The target is the sulfurtransferase complex subunit TusB from Gammaproteobacteria: MPQLHLLNKFADHPRFTQCLNQTHAGDSIALTESGVLALPTGINWPEDVVIYALSADLEARGLSPLELPPFVHVIGYEQLVDLTLSTDKVVCW

The starting binder is a nanobody, numbered sequentially along its chain: QVQLQESGGGLVQAGGSLRLSCAASGTSRSIYRMGWYRQAPGKEREFVATIIDVVLPDYADSVKGRFTISRDNAKNTVYLQMNSLKPEDTAVYYCAVSLSNRNPDPNAMDYWGQGTQVTVSS

Predicted complex (target, then binder):
Amino acid sequence: MPQLHLLNKFADHPRFTQCLNQTHAGDSIALTESGVLALPTGINWPEDVVIYALSADLEARGLSPLELPPFVHVIGYEQLVDLTLSTDKVVCW
Amino acid sequence: QVQLQESGGGLVQAGGSLRLSCAASGTSRSIYRMGWYRQAPGKEREFVATIIDVVLPDYADSVKGRFTISRDNAKNTVYLQMNSLKPEDTAVYYCAVSLSNRNPDPNAMDYWGQGTQVTVSS
Repeated sequence: MPQLHLLNKFADHPRFTQCLNQTHAGDSIALTESGVLALPTGINWPEDVVIYALSADLEARGLSPLELPPFVHVIGYEQLVDLTLSTDKVVCW
Repeated sequence: QVQLQESGGGLVQAGGSLRLSCAASGTSRSIYRMGWYRQAPGKEREFVATIIDVVLPDYADSVKGRFTISRDNAKNTVYLQMNSLKPEDTAVYYCAVSLSNRNPDPNAMDYWGQGTQVTVSS
């Protein structure tokens, strides 16, 4: 079953790398808080994994959607809640 | 090999509603994007709506506010609720899916259905 990974750590945190290593094809990663700061850094994100970024956290940190990889989907809090409700398993990192 | 089966088309008076369904089978992979396209006689196929997971719908300007796309991931089924139908909505509606999130071209859908006719009479 696809899982939703909630990732609020920046790329220098061990849990960040652990999240990426535990993500499988068909999973989703929603980046929140400090996690959104990893997006403009050129990290090689897992293939066939949907990447979301919370708009409020991008705005709070001054990140423009134009600075993000083109496959990243910017979502609001209501959409994040809908994702958690539609997913059988949510993993927090 | 993914197979797509559309249903729900038909004849309806202007101002009326129809609900299209499209079930995908033949894959164990998660389907990234599902969508609807339409082709009127003598015209090119045009984008109507797509959805990624249950949270990211996108619509052509001509249908915003009237059409709603949704999907049920457990059934691998996408729906298009069409309200306030107009004669210009008359077309064959095609379901399409993409399995990969790394092809940004919206016309690069991997699999297409055979289409279902929608006819809106004045």

Every structure and binding effect described here is a computed prediction, not a measurement.

The first variant is p.Arg29Ser + p.Leu56Ile. In the starting binder, Arg29 (CDR1) forms a salt bridge with target Asp48, and Leu56 (CDR2) rests against target Tyr52 and His73. The predicted effect is neutral, so the starting design remains the incumbent. Ser29 has no lasting contact, Ile56 keeps leucine's partners, and binder Val54 reaches target Ser86. The salt bridge appears dispensable here, or its loss is offset.

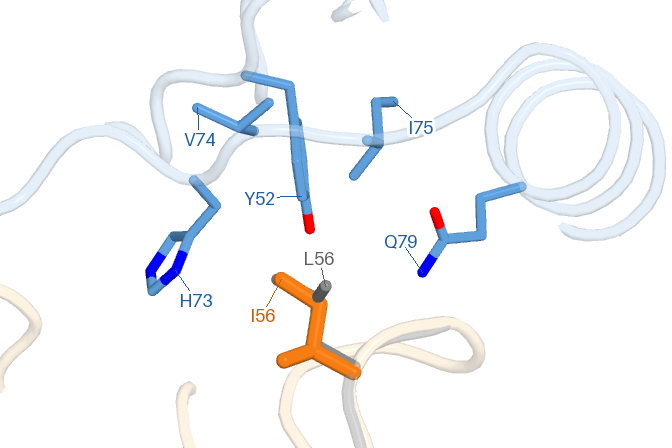
Position 56 in p.Leu56Ile is shown with target Tyr52, His73, Val74, Ile75 and Gln79, with the old side chain gray, the new one orange and the target blue. These views use one predicted model apiece and draw its polar contacts as dashes; the text counts only contacts that most of the models share.

The substitution p.Pro104Thr replaces a CDR3 proline that has no persistent target contact. It is predicted to stabilize the complex and is carried forward. Thr104 only grazes target Pro70, but binder Asp53 gains a hydrogen bond to target Ser28, and binder Asn101 one to the backbone of target Pro46, while some CDR2 contacts with target Gln79 and Leu83 disappear. Removing the proline ring may let the loop settle differently.

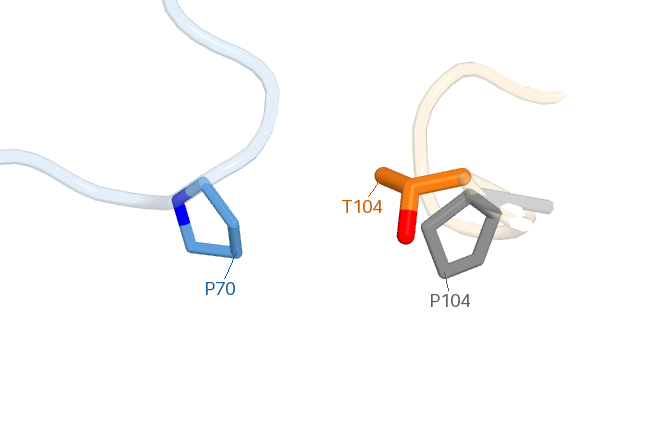
The substitution p.Pro104Thr is shown beside target Pro70.

In p.Val55Lys + p.Arg102Trp, the original CDR2 valine touches target Tyr52 and Leu83. The CDR3 arginine hydrogen-bonds to target Asn44 and the Trp45 backbone and lies against Glu47 and Phe71. The predicted effect is strongly negative, and no reliable binding mode emerges. Lysine brings charge to a hydrophobic contact and tryptophan lacks arginine's flexible, multiple donors, so either could be responsible.

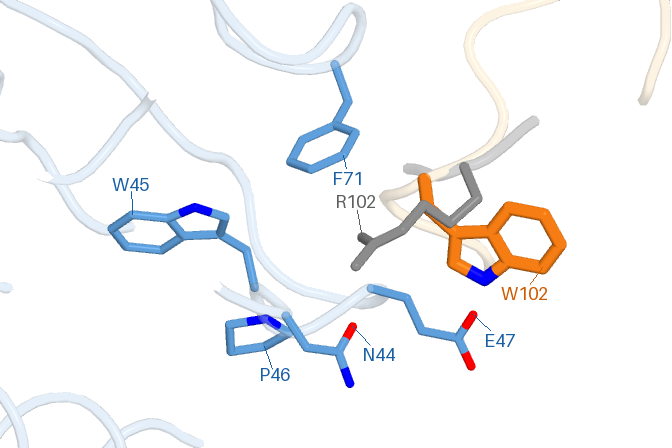
The substitution p.Arg102Trp is overlaid on the incumbent's pose, with target Asn44 to Glu47 and Phe71.

The variant p.Ile52Asp + p.Asp53Tyr alters CDR2, where Ile52 contacts target Val50 and Asp53 hydrogen-bonds to target Ser28 and Tyr52. The pair is predicted to destabilize the complex severely. The binder cannot be placed with confidence, perhaps because a carboxylate suits Val50 poorly or tyrosine crowds the neighboring site.

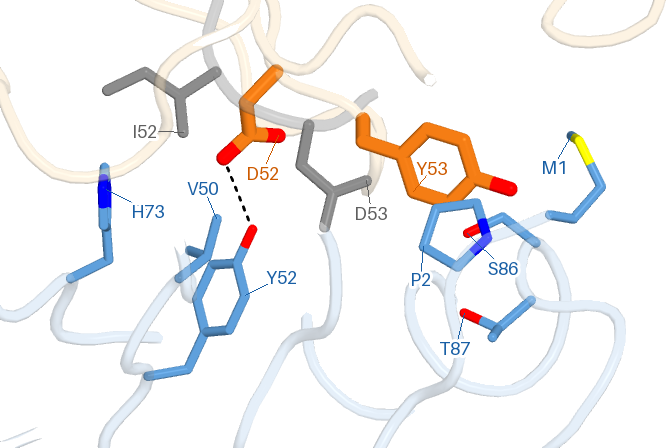
The pair p.Ile52Asp + p.Asp53Tyr is shown with nearby target residues, including Val50, Tyr52 and His73.

Next comes p.Ser100Val + p.Asn101Arg, in CDR3. Ser100 hydrogen-bonds to target Glu47, while Asn101 bonds to the backbone of target Pro46, Glu47 and Val49 and touches Phe71. A large destabilization is predicted, with no dependable pose. Valine has no hydroxyl, and arginine is probably too long to reproduce the close fit of asparagine's amide against the backbone.

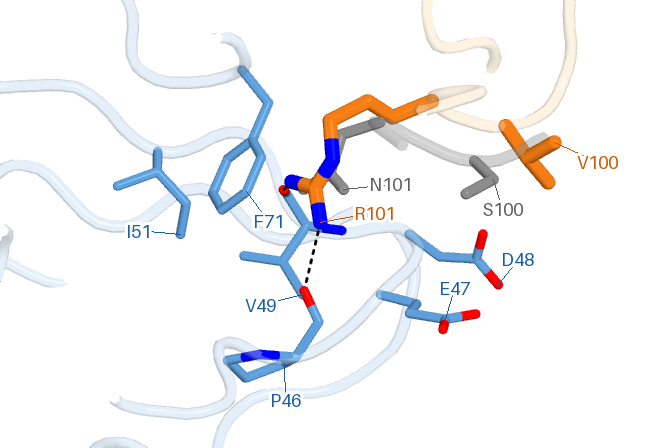
The pair p.Ser100Val + p.Asn101Arg is shown with target Pro46 to Val49, Ile51 and Phe71.

The variant p.Arg29Leu + p.Asn101Ser replaces the binder's salt-bridge partner for target Asp48 and the same backbone-binding asparagine. Its predicted effect is strongly negative, and the binding mode is unresolved. Because losing Arg29 is tolerated in the first variant, suspicion falls on the short Ser101, although leucine at 29 is not tested alone.

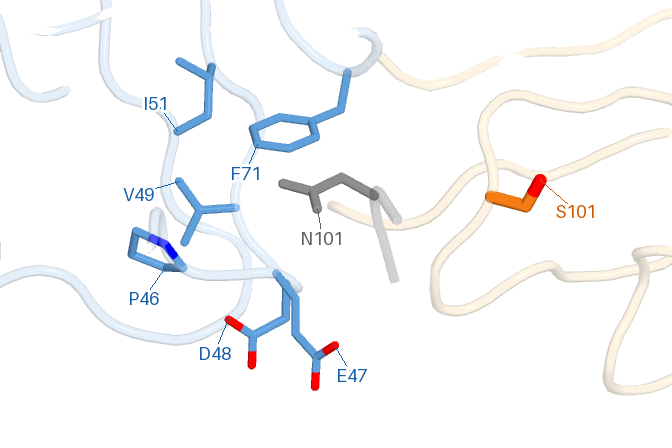
The substitution p.Asn101Ser is overlaid on the incumbent's pose, with target Pro46 to Val49, Ile51 and Phe71.

With p.Ile52His + p.Ser100Asn, the affected contacts are those of binder Ile52 with target Val50 and binder Ser100 with target Glu47. The complex is predicted to be far less stable, and no trustworthy arrangement is found. A polar ring may fit Val50 badly, or position 100 may lack room for asparagine.

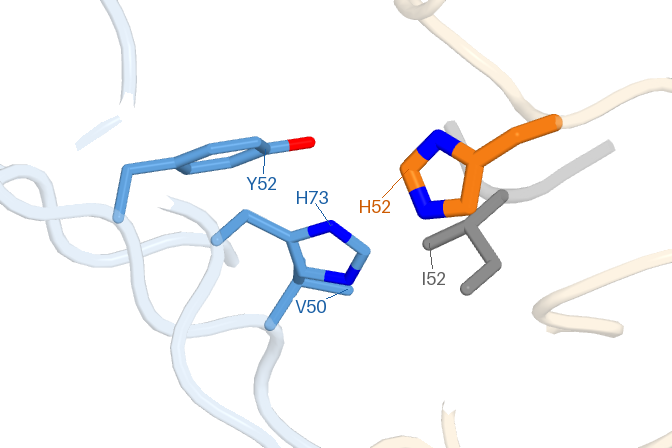
The substitution p.Ile52His is shown with target Val50, Tyr52 and His73.

In p.Asp53Met + p.Thr104Asp, the outgoing aspartate hydrogen-bonds to target Ser28 and Tyr52, and the threonine brushes target Pro70. These substitutions are predicted to destabilize the complex greatly, leaving its geometry uncertain. Methionine is a poor hydrogen-bond partner, and Asp104 adds negative charge to a loop facing an acidic stretch. Either may contribute.

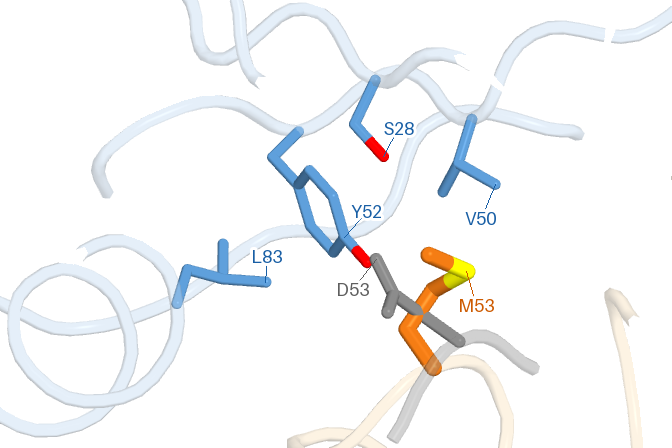
The substitution p.Asp53Met is shown with target Ser28, Val50, Tyr52 and Leu83.

The variant p.Ser30Trp + p.Pro57Thr changes a CDR1 serine that skims target Ala25 and Gly26, and a CDR2 proline with no steady partner. The predicted effect is positive, and this becomes the incumbent. Trp30 spreads across target Gly26, Asp48 and Val50, while Thr57 stays clear of the target. The broad indole plausibly covers surface that serine leaves open, though an indirect contribution from Thr57 cannot be excluded.

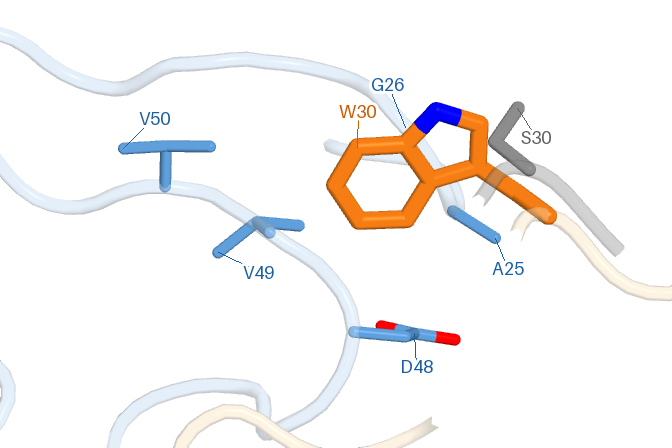
The substitution p.Ser30Trp is shown with target Ala25, Gly26 and Asp48 to Val50.

The substitution p.Arg102Lys concerns the CDR3 arginine that bonds to target Asn44 and the Trp45 and Pro46 backbone, beside Glu47 and Phe71. It is predicted to destabilize the complex sharply, and no convincing pose remains. Since lysine keeps the charge, the site probably depends on the flat guanidinium group and its spread of hydrogen-bond donors.

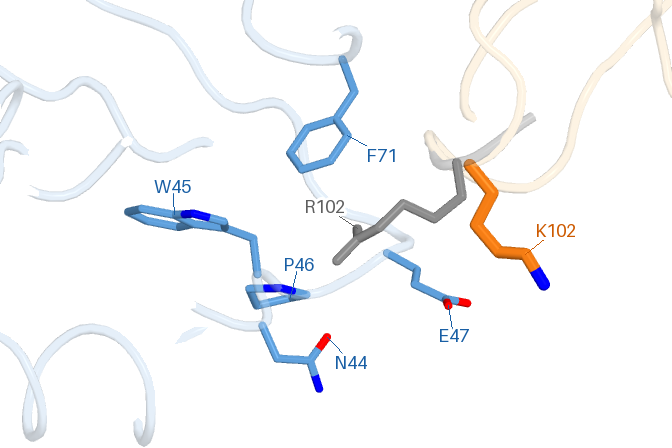
The substitution p.Arg102Lys is shown with target Asn44 to Glu47 and Phe71.

In p.Ile52Leu, the binder residue touching target Val50 is exchanged for its isomer. The predicted effect is negative. Leu52 contacts target His73 instead, and binder Tyr32 loses its hydrogen bond to His73 and shifts toward Asp48. Hydrophobicity alone seems insufficient, and isoleucine's branching may keep the neighboring contacts aligned.

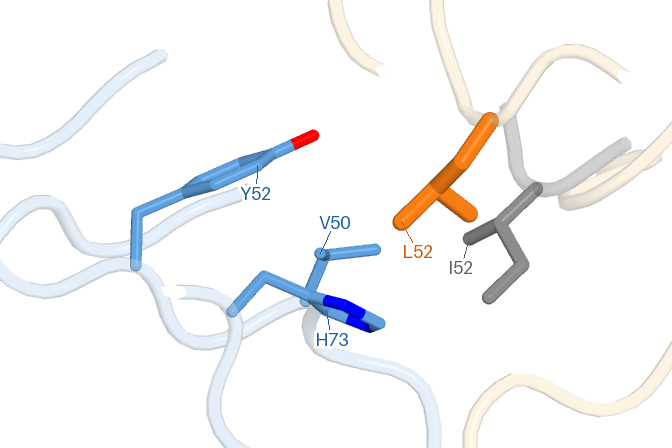
The substitution p.Ile52Leu is shown with target Val50, Tyr52 and His73.

The variant p.Asp53Asn + p.Asn101Ile replaces binder Asp53, now only lightly touching target Ser28 and Val50, and Asn101, which bonds to the backbone of target Pro46, Glu47 and Val49. It is predicted to destabilize the complex. Asn53 bonds to target Tyr52 and touches Leu83, while Ile101 lies against target Asp48 and Val50 without the former hydrogen bonds. Their loss probably outweighs the gains.

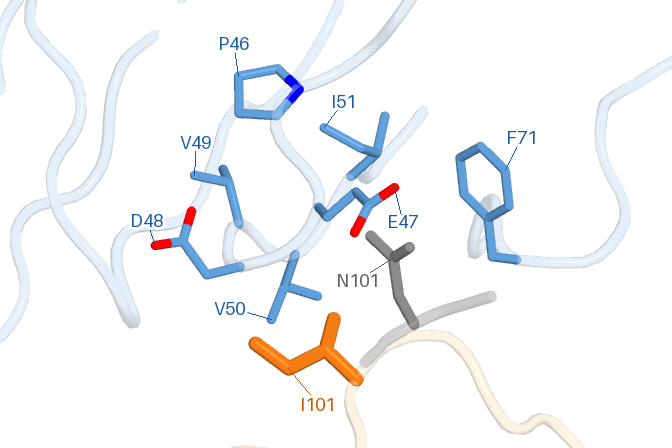
The substitution p.Asn101Ile is shown with target Pro46 to Ile51 and Phe71.

In p.Leu99Phe + p.Ser100Gly, the CDR3 leucine makes glancing contact with target Glu47 and Asp48, and the serine hydrogen-bonds to Glu47. The pair is predicted to stabilize the complex substantially and forms the new incumbent. Phe99 has no sustained contact and Gly100 only brushes the two acids, but binder Arg29 regains its salt bridge with Asp48. The new residues' own contacts do not explain the gain; glycine may give the loop room or flexibility.

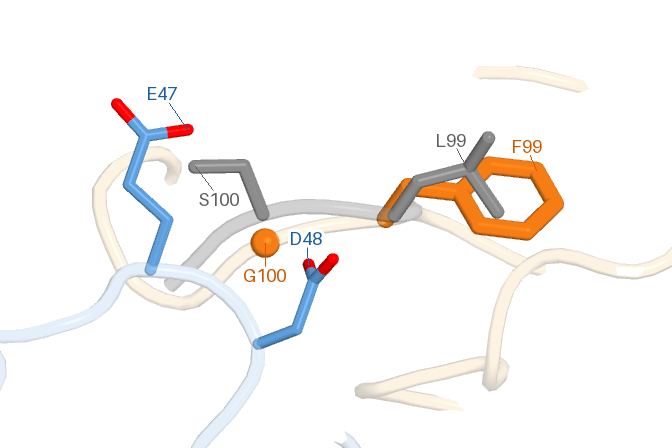
The pair p.Leu99Phe + p.Ser100Gly is shown with target Glu47 and Asp48.

The variant p.Tyr32Trp + p.Asn101Asp alters the CDR1 tyrosine that touches target Val50 and bonds to His73, along with the asparagine that grips the target backbone. The predicted effect is strongly negative, with no credible placement. Tryptophan lacks the hydroxyl, while aspartate loses the amide donor and brings charge near target Glu47 and Asp48. Their contributions cannot be separated.

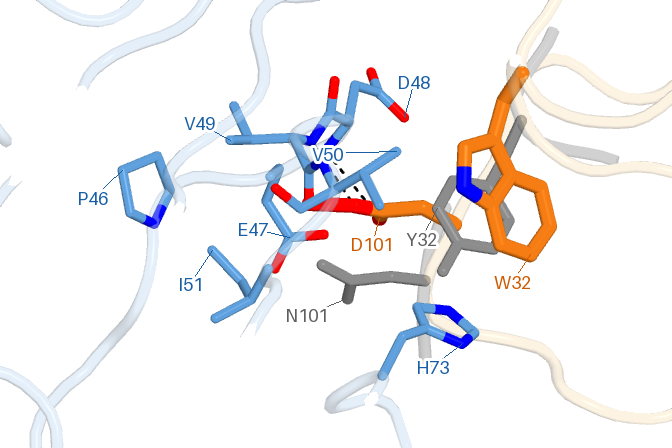
The pair p.Tyr32Trp + p.Asn101Asp is shown with target Pro46 to Ile51 and His73.

In p.Trp30Ser + p.Asp53Gln, the outgoing tryptophan covers target Gly26 and Asp48, and the aspartate grazes target Ser28 and Val50. Marked destabilization is predicted. Gln53 bonds to target Ser28 and Tyr52, but Ser30 scarcely reaches the target, and binder Arg29 and Ile52 lose their contacts with target Asp48 and Val50. This is consistent with Trp30 supporting the interface, although Gln53 may also disturb it.

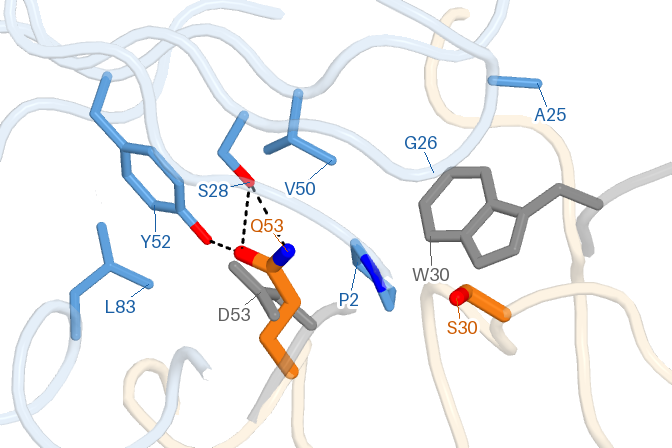
The pair p.Trp30Ser + p.Asp53Gln is shown with nearby target residues, including Gly26, Ser28, Val50 and Tyr52.

The variant p.Asp53Ile + p.Arg102Tyr replaces the same lightly engaged aspartate and the arginine bonded to target Asn44 and Trp45. It is predicted to destabilize the complex heavily, and the pose is indeterminate. Loss of the guanidinium is a likely cause, given the lysine result, though Ile53 may add to it.

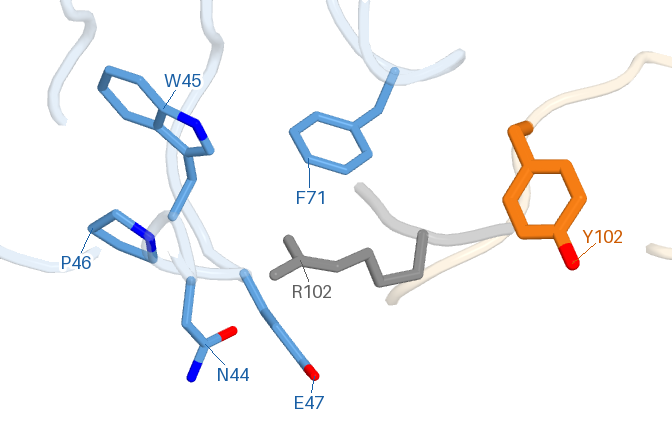
The substitution p.Arg102Tyr is overlaid on the incumbent's pose, with target Asn44 to Glu47 and Phe71.

The best design carries p.Ser30Trp + p.Pro57Thr + p.Leu99Phe + p.Ser100Gly + p.Pro104Thr. Its interface is confidently modelled, and the complex is predicted to be far more stable than at the start.

Its sequence is: QVQLQESGGGLVQAGGSLRLSCAASGTSRWIYRMGWYRQAPGKEREFVATIIDVVLTDYADSVKGRFTISRDNAKNTVYLQMNSLKPEDTAVYYCAVSFGNRNTDPNAMDYWGQGTQVTVSS

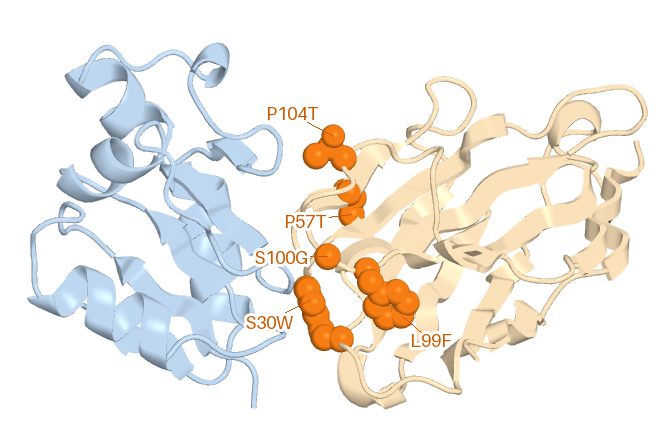
The final complex is shown with the target pale blue, the binder pale orange and the side chains that differ from the start as orange spheres.

Against TusB, the predictions favor precise hydrogen bonding to the target loop from Asn44 to Val49, supplied by the amide of binder Asn101 and the guanidinium of Arg102. Binder Arg29 pairs with that loop's Glu47 and Asp48, though it is replaceable in the starting design. Nearby, the predictions favor a broad aromatic at binder position 30 over target Gly26 and Asp48, tyrosine at 32 for target Val50 and His73, and isoleucine at 52 against Val50. Aliphatic residues at binder positions 55 and 56 cover target Leu83, Tyr52 and His73. In CDR3, threonine is favored over proline at 104, and Phe99 with Gly100 is favored as a pair.

The changes to avoid on this evidence are replacements of binder Arg102 or Ile52, even conservative ones, and of Asn101, although that residue is only changed in pairs. Replacing binder Asp53 also accompanies a predicted loss every time, but always with a second substitution, so its own role remains unsettled.